# Pairing a minibinder with the strands and helices of a TnpB family nuclease

An arginine on one of the target's helices meets two aspartates and an isoleucine of the starting binder, using both its charged tip and its long side chain. The target is an RNA-guided endonuclease of the InsQ/TnpB family from Cyanophyceae, and the binder has 79 residues.

Target sequence: MLLGFRTQLILNRKQTTLAAQHAGVARHAYNWGLEVCRQALENQQKLPTAIDLHKRLVAEVKKEHRWYYQVSKCAPQHALRNLEQALKRWRGGLGKFPRFKRKGVRDSFYLEGSIRTSGNRIKVPIFGWLRCAELLPVTTPKNVVVSLRA

Starting binder: QRIYIFYLPEDDDDTPDEVRDYLNNNKPRFVEFFKDFLDDDDDDDDDDDGVDELIYFLSQFPAIQPVIIEFLRSNGLIQ

The predicted pose of the binder on its target:
Amino acid sequence: MLLGFRTQLILNRKQTTLAAQHAGVARHAYNWGLEVCRQALENQQKLPTAIDLHKRLVAEVKKEHRWYYQVSKCAPQHALRNLEQALKRWRGGLGKFPRFKRKGVRDSFYLEGSIRTSGNRIKVPIFGWLRCAELLPVTTPKNVVVSLRA
Amino acid sequence: QRIYIFYLPEDDDDTPDEVRDYLNNNKPRFVEFFKDFLDDDDDDDDDDDGVDELIYFLSQFPAIQPVIIEFLRSNGLIQ
């Protein structure tokens, strides 16, 4: 049993750009969804679910922001699920009302799917094989979070 | 850049009690892992973004979610 393991990524220039694009999409989706939810609350309407927000994002937002299509669907989808969880915690009295995310502050994104490891490398969707600073456990990971922090 | 790699407890691997014991027997490692995952870099990080991400992730593992939340609270990592 391992639960979790953190290490440093060693990204080339193209991978660094792609990671920044993923984090930007995740942040944009979260902030867009939060604004939709804030307006629903202001108008005394029920909050949309993460599924409702995702359908609306595909229908309305991705068409105007074509860079959404350059990244994994996991990034915006999990950003909207994080927003839904934040609102649930807020309604339950366990958390503050969600705040808009700022560029460069805790920029991260989520990937899941076919993830494999070999030595100091991890294969993730969209990116392929990524180099890590350390040897990785031989067990099969479920998912990863990539943070843009140094 | 950092990568946080999460490993799923398999159906036949770990009970909530086994997860609790493993966390407590490896306390410094997991306190550091979660502290790093939850930690923010400036004063504007008074919101719960890292906590919300972790709670959502753990919601996919409802058998161990309370155990990990208990660990986080008992070590002062969340409220």
């Amino acid at each position: 049993m391992l639960l979790g393991f953190r290490t440093q990524l060693i990204l080339n220039r193209k991978q660094t750009t792609l990671a920044a694009q993923h984090a930007g999409v995740a942040r944009h989706a979260y902030n867009w969804g939060l604004e939709v939810c804030r307006q629903a609350l202001e108008n005394q309407q029920k909050l949309p679910t993460a599924i409702d927000l995702h359908k609306r994002l595909v229908a309305e937002v991705k068409k105007e922001h074509r860079w959404y299509y350059q990244v994994s669907k996991c990034a915006p989808q999990h950003a909207l699920r994080n927003l839904e969880q934040a609102l649930k915690r807020w309604r339950g009295g366990l958390g503050k009302f969600p705040r808009f995310k700022r560029k460069g502050v805790r920029d991260s994104f989520y990937l899941e799917g076919s993830i494999r490891t070999s030595g100091n490398r991890i294969k993730v969707p969209i990116f392929g094989w990524l180099r890590c600073a350390e040897l990785l456990p031989v067990t099969t990971p479920k998912n990863v979070v990539v943070s843009l922090r140094a | 850049q950092r990568i946080y790699i999460f490993y799923l407890p398999e159906d036949d691997d770990d009970t909530p009690d086994e997860v609790r014991d493993y966390l407590n027997n490896n306390k410094p490692r997991f306190v550091e892992f979660f502290k790093d995952f939850l930690d923010d870099d400036d004063d504007d990080d008074d919101d719960d973004d890292g906590v919300d991400e972790l709670i959502y992730f753990l919601s996919q593992f409802p058998a161990i979610q309370p155990v990990i939340i208990e660990f986080l609270r008992s070590n002062g990592l969340i409220q």

Every structure and outcome here is computed, with no assay behind any of them.

That arginine is the target's R89, and it faces the binder's second helix. Elsewhere, the binder's opening strand pairs with two target strands, its first helix covers the target's N-terminal segment, and an aspartate-rich loop runs past several basic target residues. Each step makes one or two swaps in the current lead, meaning the best design so far.

## The loops and the flanking helices

Step 1 combines D46Y and F57Y, and is predicted to underperform the starting design by a wide margin. Binder D46 had formed salt bridges with target K96 and R99, while binder F57 rested against target N143. The swaps remove a charge in one place and add a hydroxyl in the other. The variant cannot be placed reliably, so neither swap can be singled out.

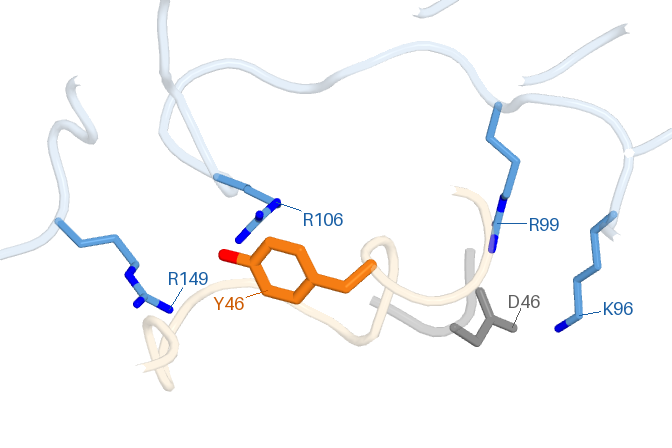
D46Y is overlaid on the earlier pose, with the old side chain gray, the new one orange, and target K96, R99, R106 and R149 blue. The close-ups each come from a single predicted structure, whose polar contacts are dashed; only those that persist from model to model count as bonds in the text.

Given D14E in step 2, the model expects essentially unaltered binding. This loop position lies against target M1 with either acid, as suits a swap that keeps the charge and adds one methylene. A new salt bridge from binder E10 to target K142 brings no evident benefit, and the swap is not kept.

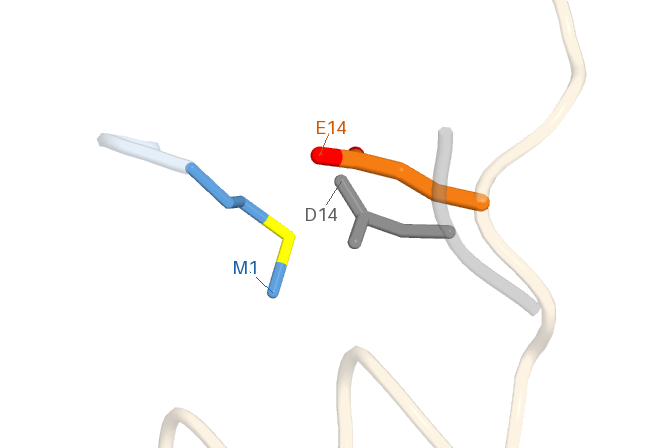
D14E is shown beside target M1.

Under L23G and I55Y in step 3, the predicted interface becomes much weaker. Binder L23, in the first helix, had touched target L3, and binder I55, in the second, had leaned on target Q85 and R89. Glycine removes packing and tends to loosen helices, while tyrosine needs more room than isoleucine. Either could matter, but no dependable pose emerges to check.

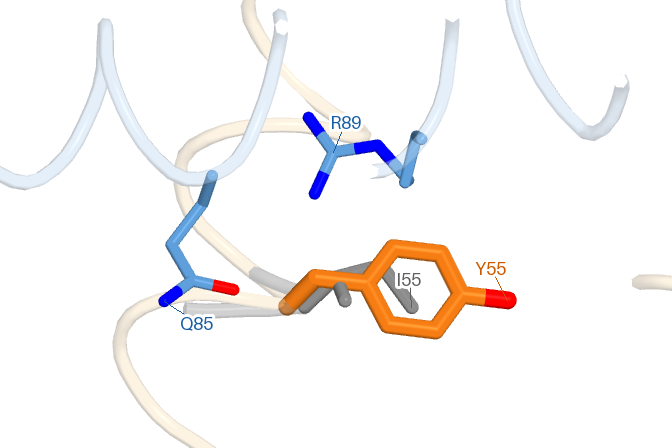
I55Y is shown with target Q85 and R89.

## The hydrophobic face of the strand

Step 4, I3Q with I5D, falls far behind the current lead in the prediction. Both isoleucines had made backbone hydrogen bonds to the target's first strand, with their side chains among hydrophobic target residues including I122 and V144. The model now finds no convincing placement. The likely reason is the cost of burying an amide and a charge on a greasy surface, though the two effects cannot be separated.

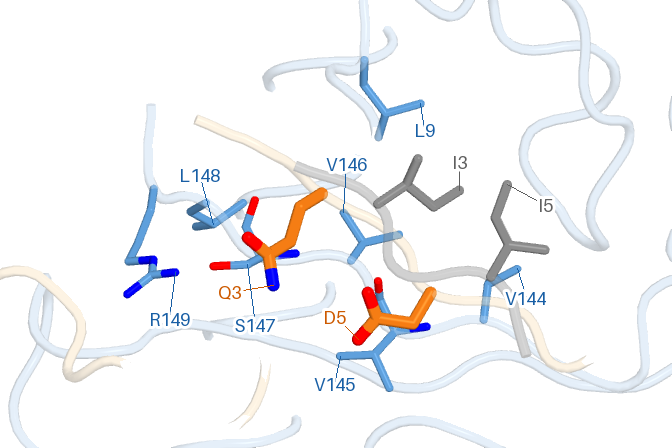
I3Q and I5D are overlaid on the earlier pose, near target L9 and the stretch from V144 to R149.

## Acidic side chains around the rim

Given D52W in step 5, the model expects diminished binding. Binder D52, in the second helix, had sat against target A86 and formed a salt bridge with R89. Tryptophan still reaches target R89 and also touches Q85, which binder I55 no longer does. Extra bulk appears to be a poor substitute for the charge pair.

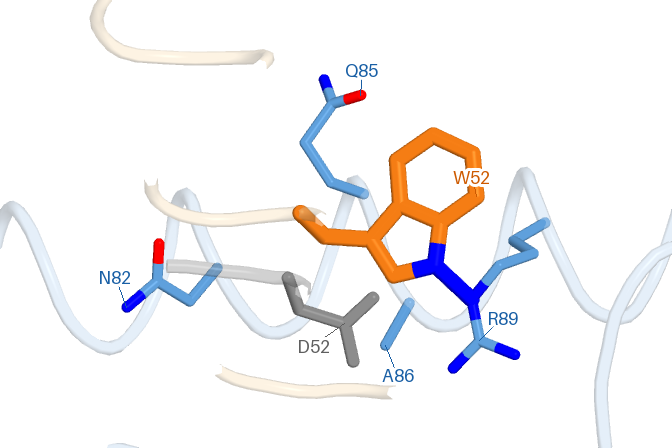
D52W is shown among target N82, Q85, A86 and R89.

Under D42A in step 6, the modelled interface is about as strong as before. Binder D42 had no steady partner, and alanine only grazes target R106. Binder D45 picks up a salt bridge to target R99. Evidently this loop can spare one of its acids.

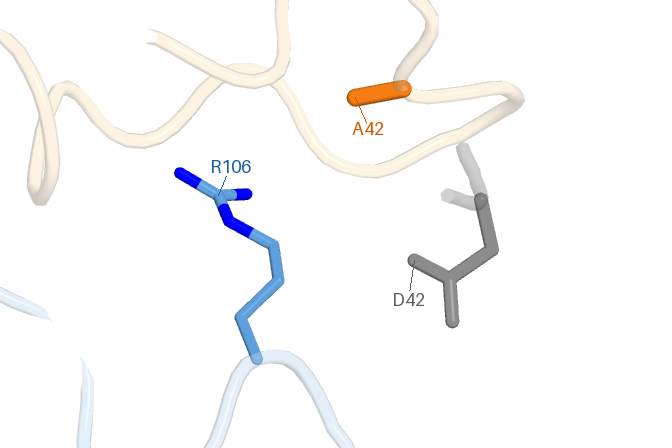
D42A is shown near target R106, with the old binder overlaid on the new pose.

Step 7, D14L, is predicted to roughly match the current lead. Leucine lies against target M1 just as aspartate and glutamate do, so that contact seems indifferent to charge. Several distant contacts rearrange without a net effect, including loss of the salt bridge from binder D48 to target R89.

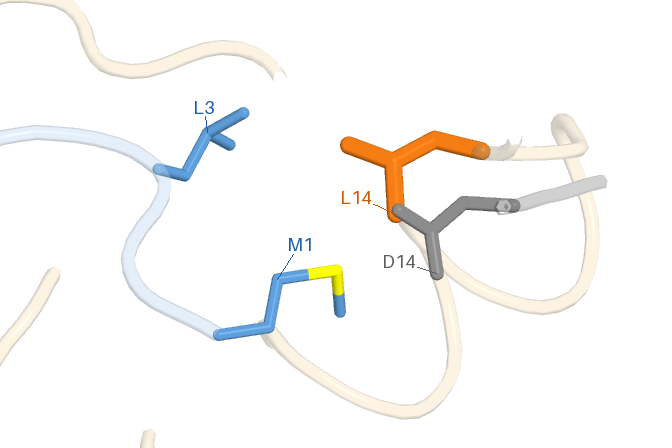
D14L is shown with target M1 and L3.

Given D46P in step 8, expected binding is little changed. The salt bridges to target K96 and R99 give way to a faint touch on K96. Other acids may compensate, since binder D45 pairs with target R99 and binder E53 with target K101. This suggests that losing the D46 charge does not by itself explain step 1. The starting design is still the current lead.

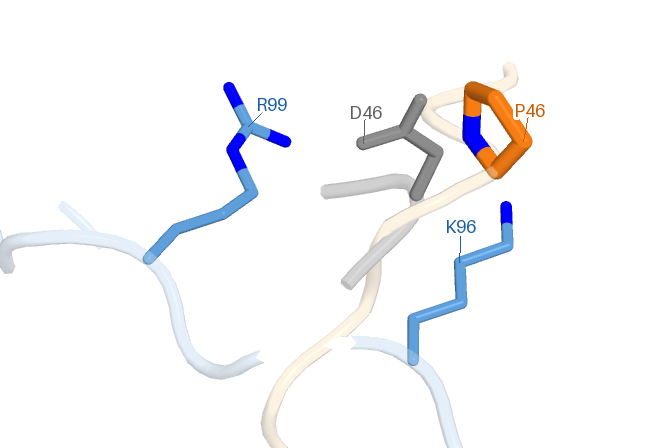
D46P is shown beside target K96 and R99.

## The strand and the target's N-terminal segment

Under Y7A in step 9, the predicted interface becomes much stronger, and this variant is now the current lead. Binder Y7 had hydrogen-bonded through its backbone to target L3, and had contacted target L2, L3, P137 and T139 through P141. Alanine instead bonds to the backbone of target F5 and nestles against F5 and P141.

The pose shifts as well. Binder I3 takes over the backbone bond to target L9 from binder Q1, so the strand has slid by two residues, which keeps the same side chains facing inward. Plausibly, alanine permits a better register in which a large side chain would not fit.

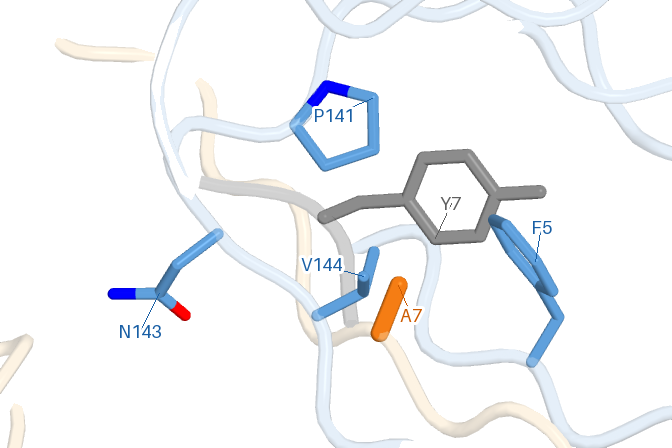
Y7A is shown with target F5, P141, N143 and V144, with the old binder overlaid on the new pose.

Step 10 pairs A7Y with Y22D and is predicted to do far worse than the new lead. It puts the ring back where alanine had fitted against target F5 and P141, and places a charge where binder Y22 had covered target M1 and L2. No trustworthy pose results. Undoing step 9 probably hurts, and the share due to Y22D is unknown.

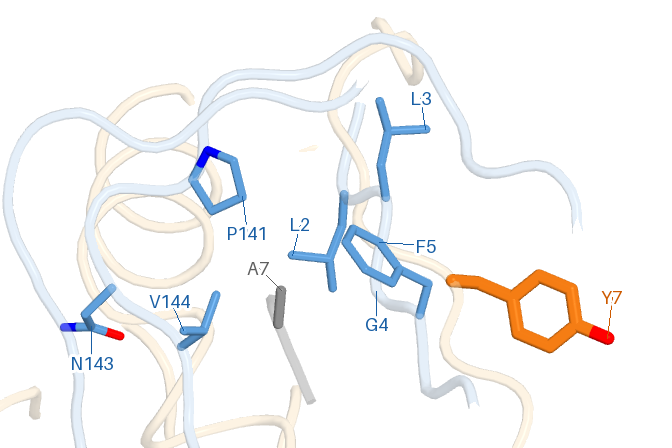
A7Y is overlaid on the earlier pose, among target L2 through F5, P141, N143 and V144.

## The edges of the two helices

Given S59D in step 11, the model expects sharply diminished binding. This second-helix position only brushes target Q85, before and after. Far away, binder I3 loses its packing against target L9, while new hydrogen bonds appear elsewhere. The contacts do not explain so large a drop.

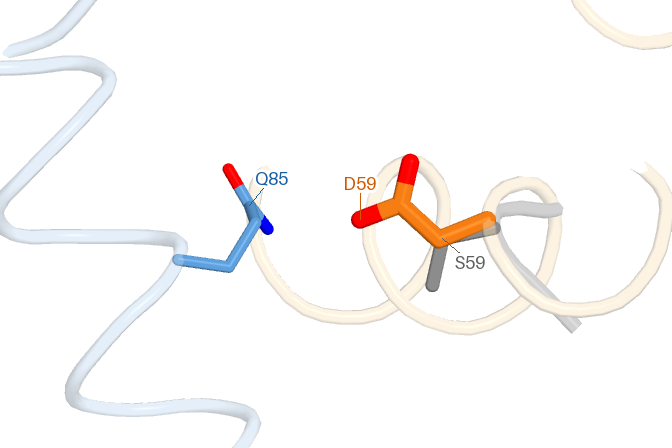
S59D is shown near target Q85.

Under V19M and Y22T in step 12, the computed interface becomes weaker. In the first helix, methionine reaches target L2 better than valine did. Threonine, however, hardly meets L2, whereas tyrosine had covered both target M1 and L2. Lost aromatic coverage may outweigh the gain, but the swaps come together, and binder I3 again loses its packing against target L9.

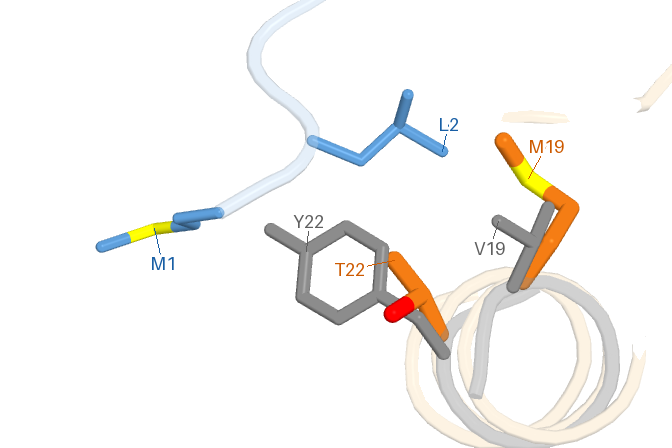
V19M and Y22T are shown with target M1 and L2.

## Along the strand and across the second helix

Step 13, A7L with Y56D, trails the current lead badly in the prediction. Leucine adds bulk where alanine had fitted against target F5 and P141. Binder Y56 had hydrogen-bonded to target H78 and also lain against R81, N82, Q85 and Y110, a surface that a short acid is unlikely to cover. With no reliable pose, both crowding and lost packing remain possible causes.

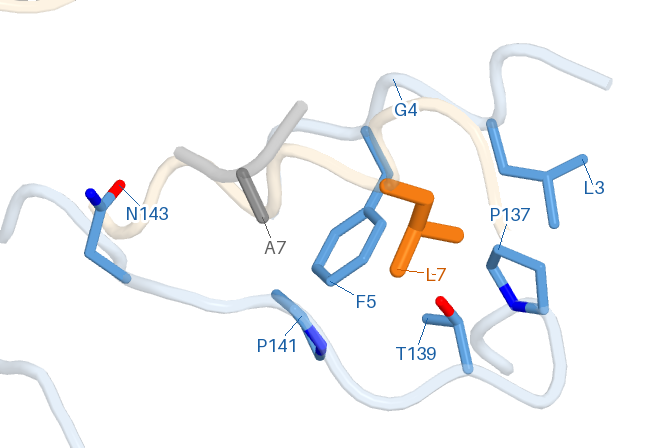
A7L is overlaid on the earlier pose, with target residues including L3, F5, P141 and N143.

Given E10F and Y56E in step 14, expected binding is greatly reduced. Binder position 10 only skims the target with either side chain. Glutamate at binder position 56 gains a salt bridge to target K101 and still touches N82, but gives up H78, R81, Q85 and Y110. The charge pair probably cannot replace that broad contact, although E10F may contribute too.

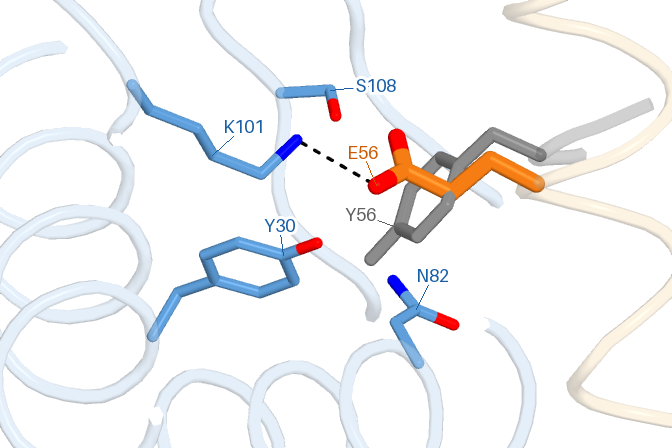
Y56E is shown with target Y30, N82, K101 and S108, with the old binder overlaid on the new pose.

Under R2I and F6M in step 15, the modelled interface becomes far weaker. Isoleucine preserves the contacts that binder R2 made with target Q8 and R149. Methionine keeps the backbone bond to target V145 but loses the ring's packing against target R6, S147 and R149. Flat aromatic rings sit well against arginines, which makes F6M the likelier cause, though it is not tested alone.

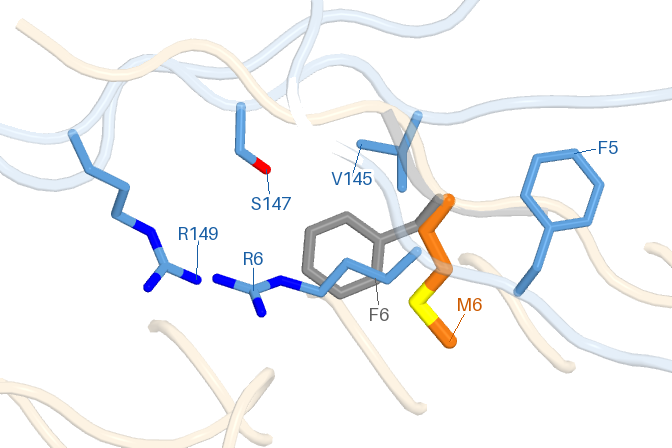
F6M is shown among target F5, R6, V145, S147 and R149.

Step 16, P9V with Y56V, is predicted to outperform the current lead, and both swaps are carried forward. Binder V9 keeps proline's backbone bond to target L3 and its contacts with T139 and P141, though it no longer packs against L3 or F5. Valine generally suits a strand better than proline does.

Binder V56 loses the hydrogen bond to target H78 but stays against H78, R81 and Q85, the patch that glutamate had left. A ring is therefore not essential here. The contacts alone do not explain the gain, and neither swap can claim it.

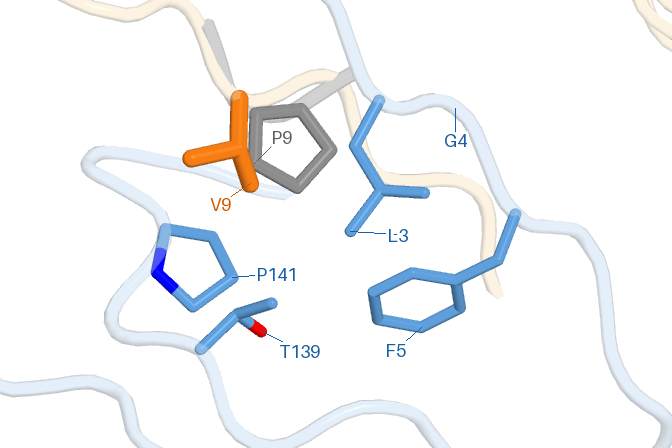
P9V is shown with target L3, G4, F5, T139 and P141.

Given V51T in step 17, the model expects about the same binding, and the swap is not kept. Threonine has nearly the shape of valine and rests against target R89 as valine does, so the hydroxyl seems to matter little. Nearby, binder E53 trades a salt bridge with target R106 for contact with target N82.

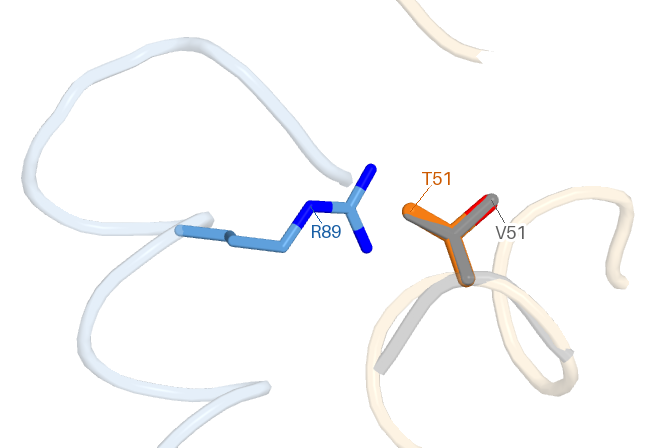
V51T is shown beside target R89.

## The interface as a whole

The best design comes from step 16 and carries Y7A, P9V and Y56V. Its interface is confidently modelled and predicted to be far better than the starting one.

Final binder: QRIYIFALVEDDDDTPDEVRDYLNNNKPRFVEFFKDFLDDDDDDDDDDDGVDELIVFLSQFPAIQPVIIEFLRSNGLIQ

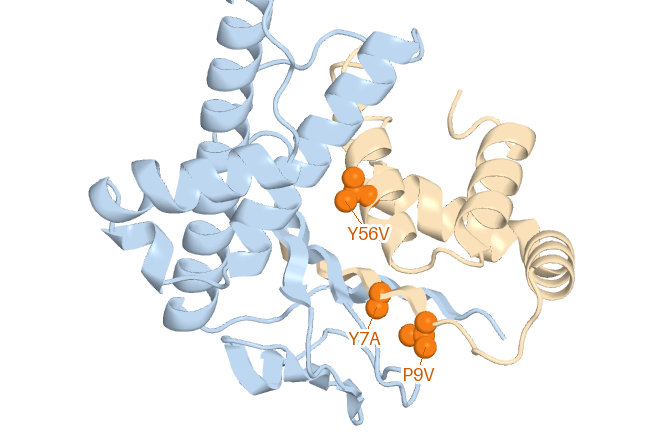
The final complex shows the target in pale blue and the binder in pale orange, with side chains that differ from the start as orange spheres.

The predictions favor a binder strand whose backbone pairs with target L3 through L9 on one side and V145 through R149 on the other. Along that strand, they favor hydrophobic side chains at binder positions 3 and 5, probably an aromatic at 6, and valine at 9. The clearest single lesson is a small residue at binder position 7, against target F5 and P141.

On the helices, the favored design keeps binder Y22 and L23 over the target's N-terminus, an acid at binder position 52 for target R89, and an uncharged side chain at binder position 56 against target H78, R81 and Q85. Binder positions 14, 42, 46 and 51 tolerate the single swaps tried.

The predictions disfavor tryptophan at binder position 52 and aspartate at 59. With less certainty, because the evidence comes from paired swaps, they also argue against polar residues on the strand's hydrophobic face, bulk at 7, small replacements at 22 or 23, and an acid at 56.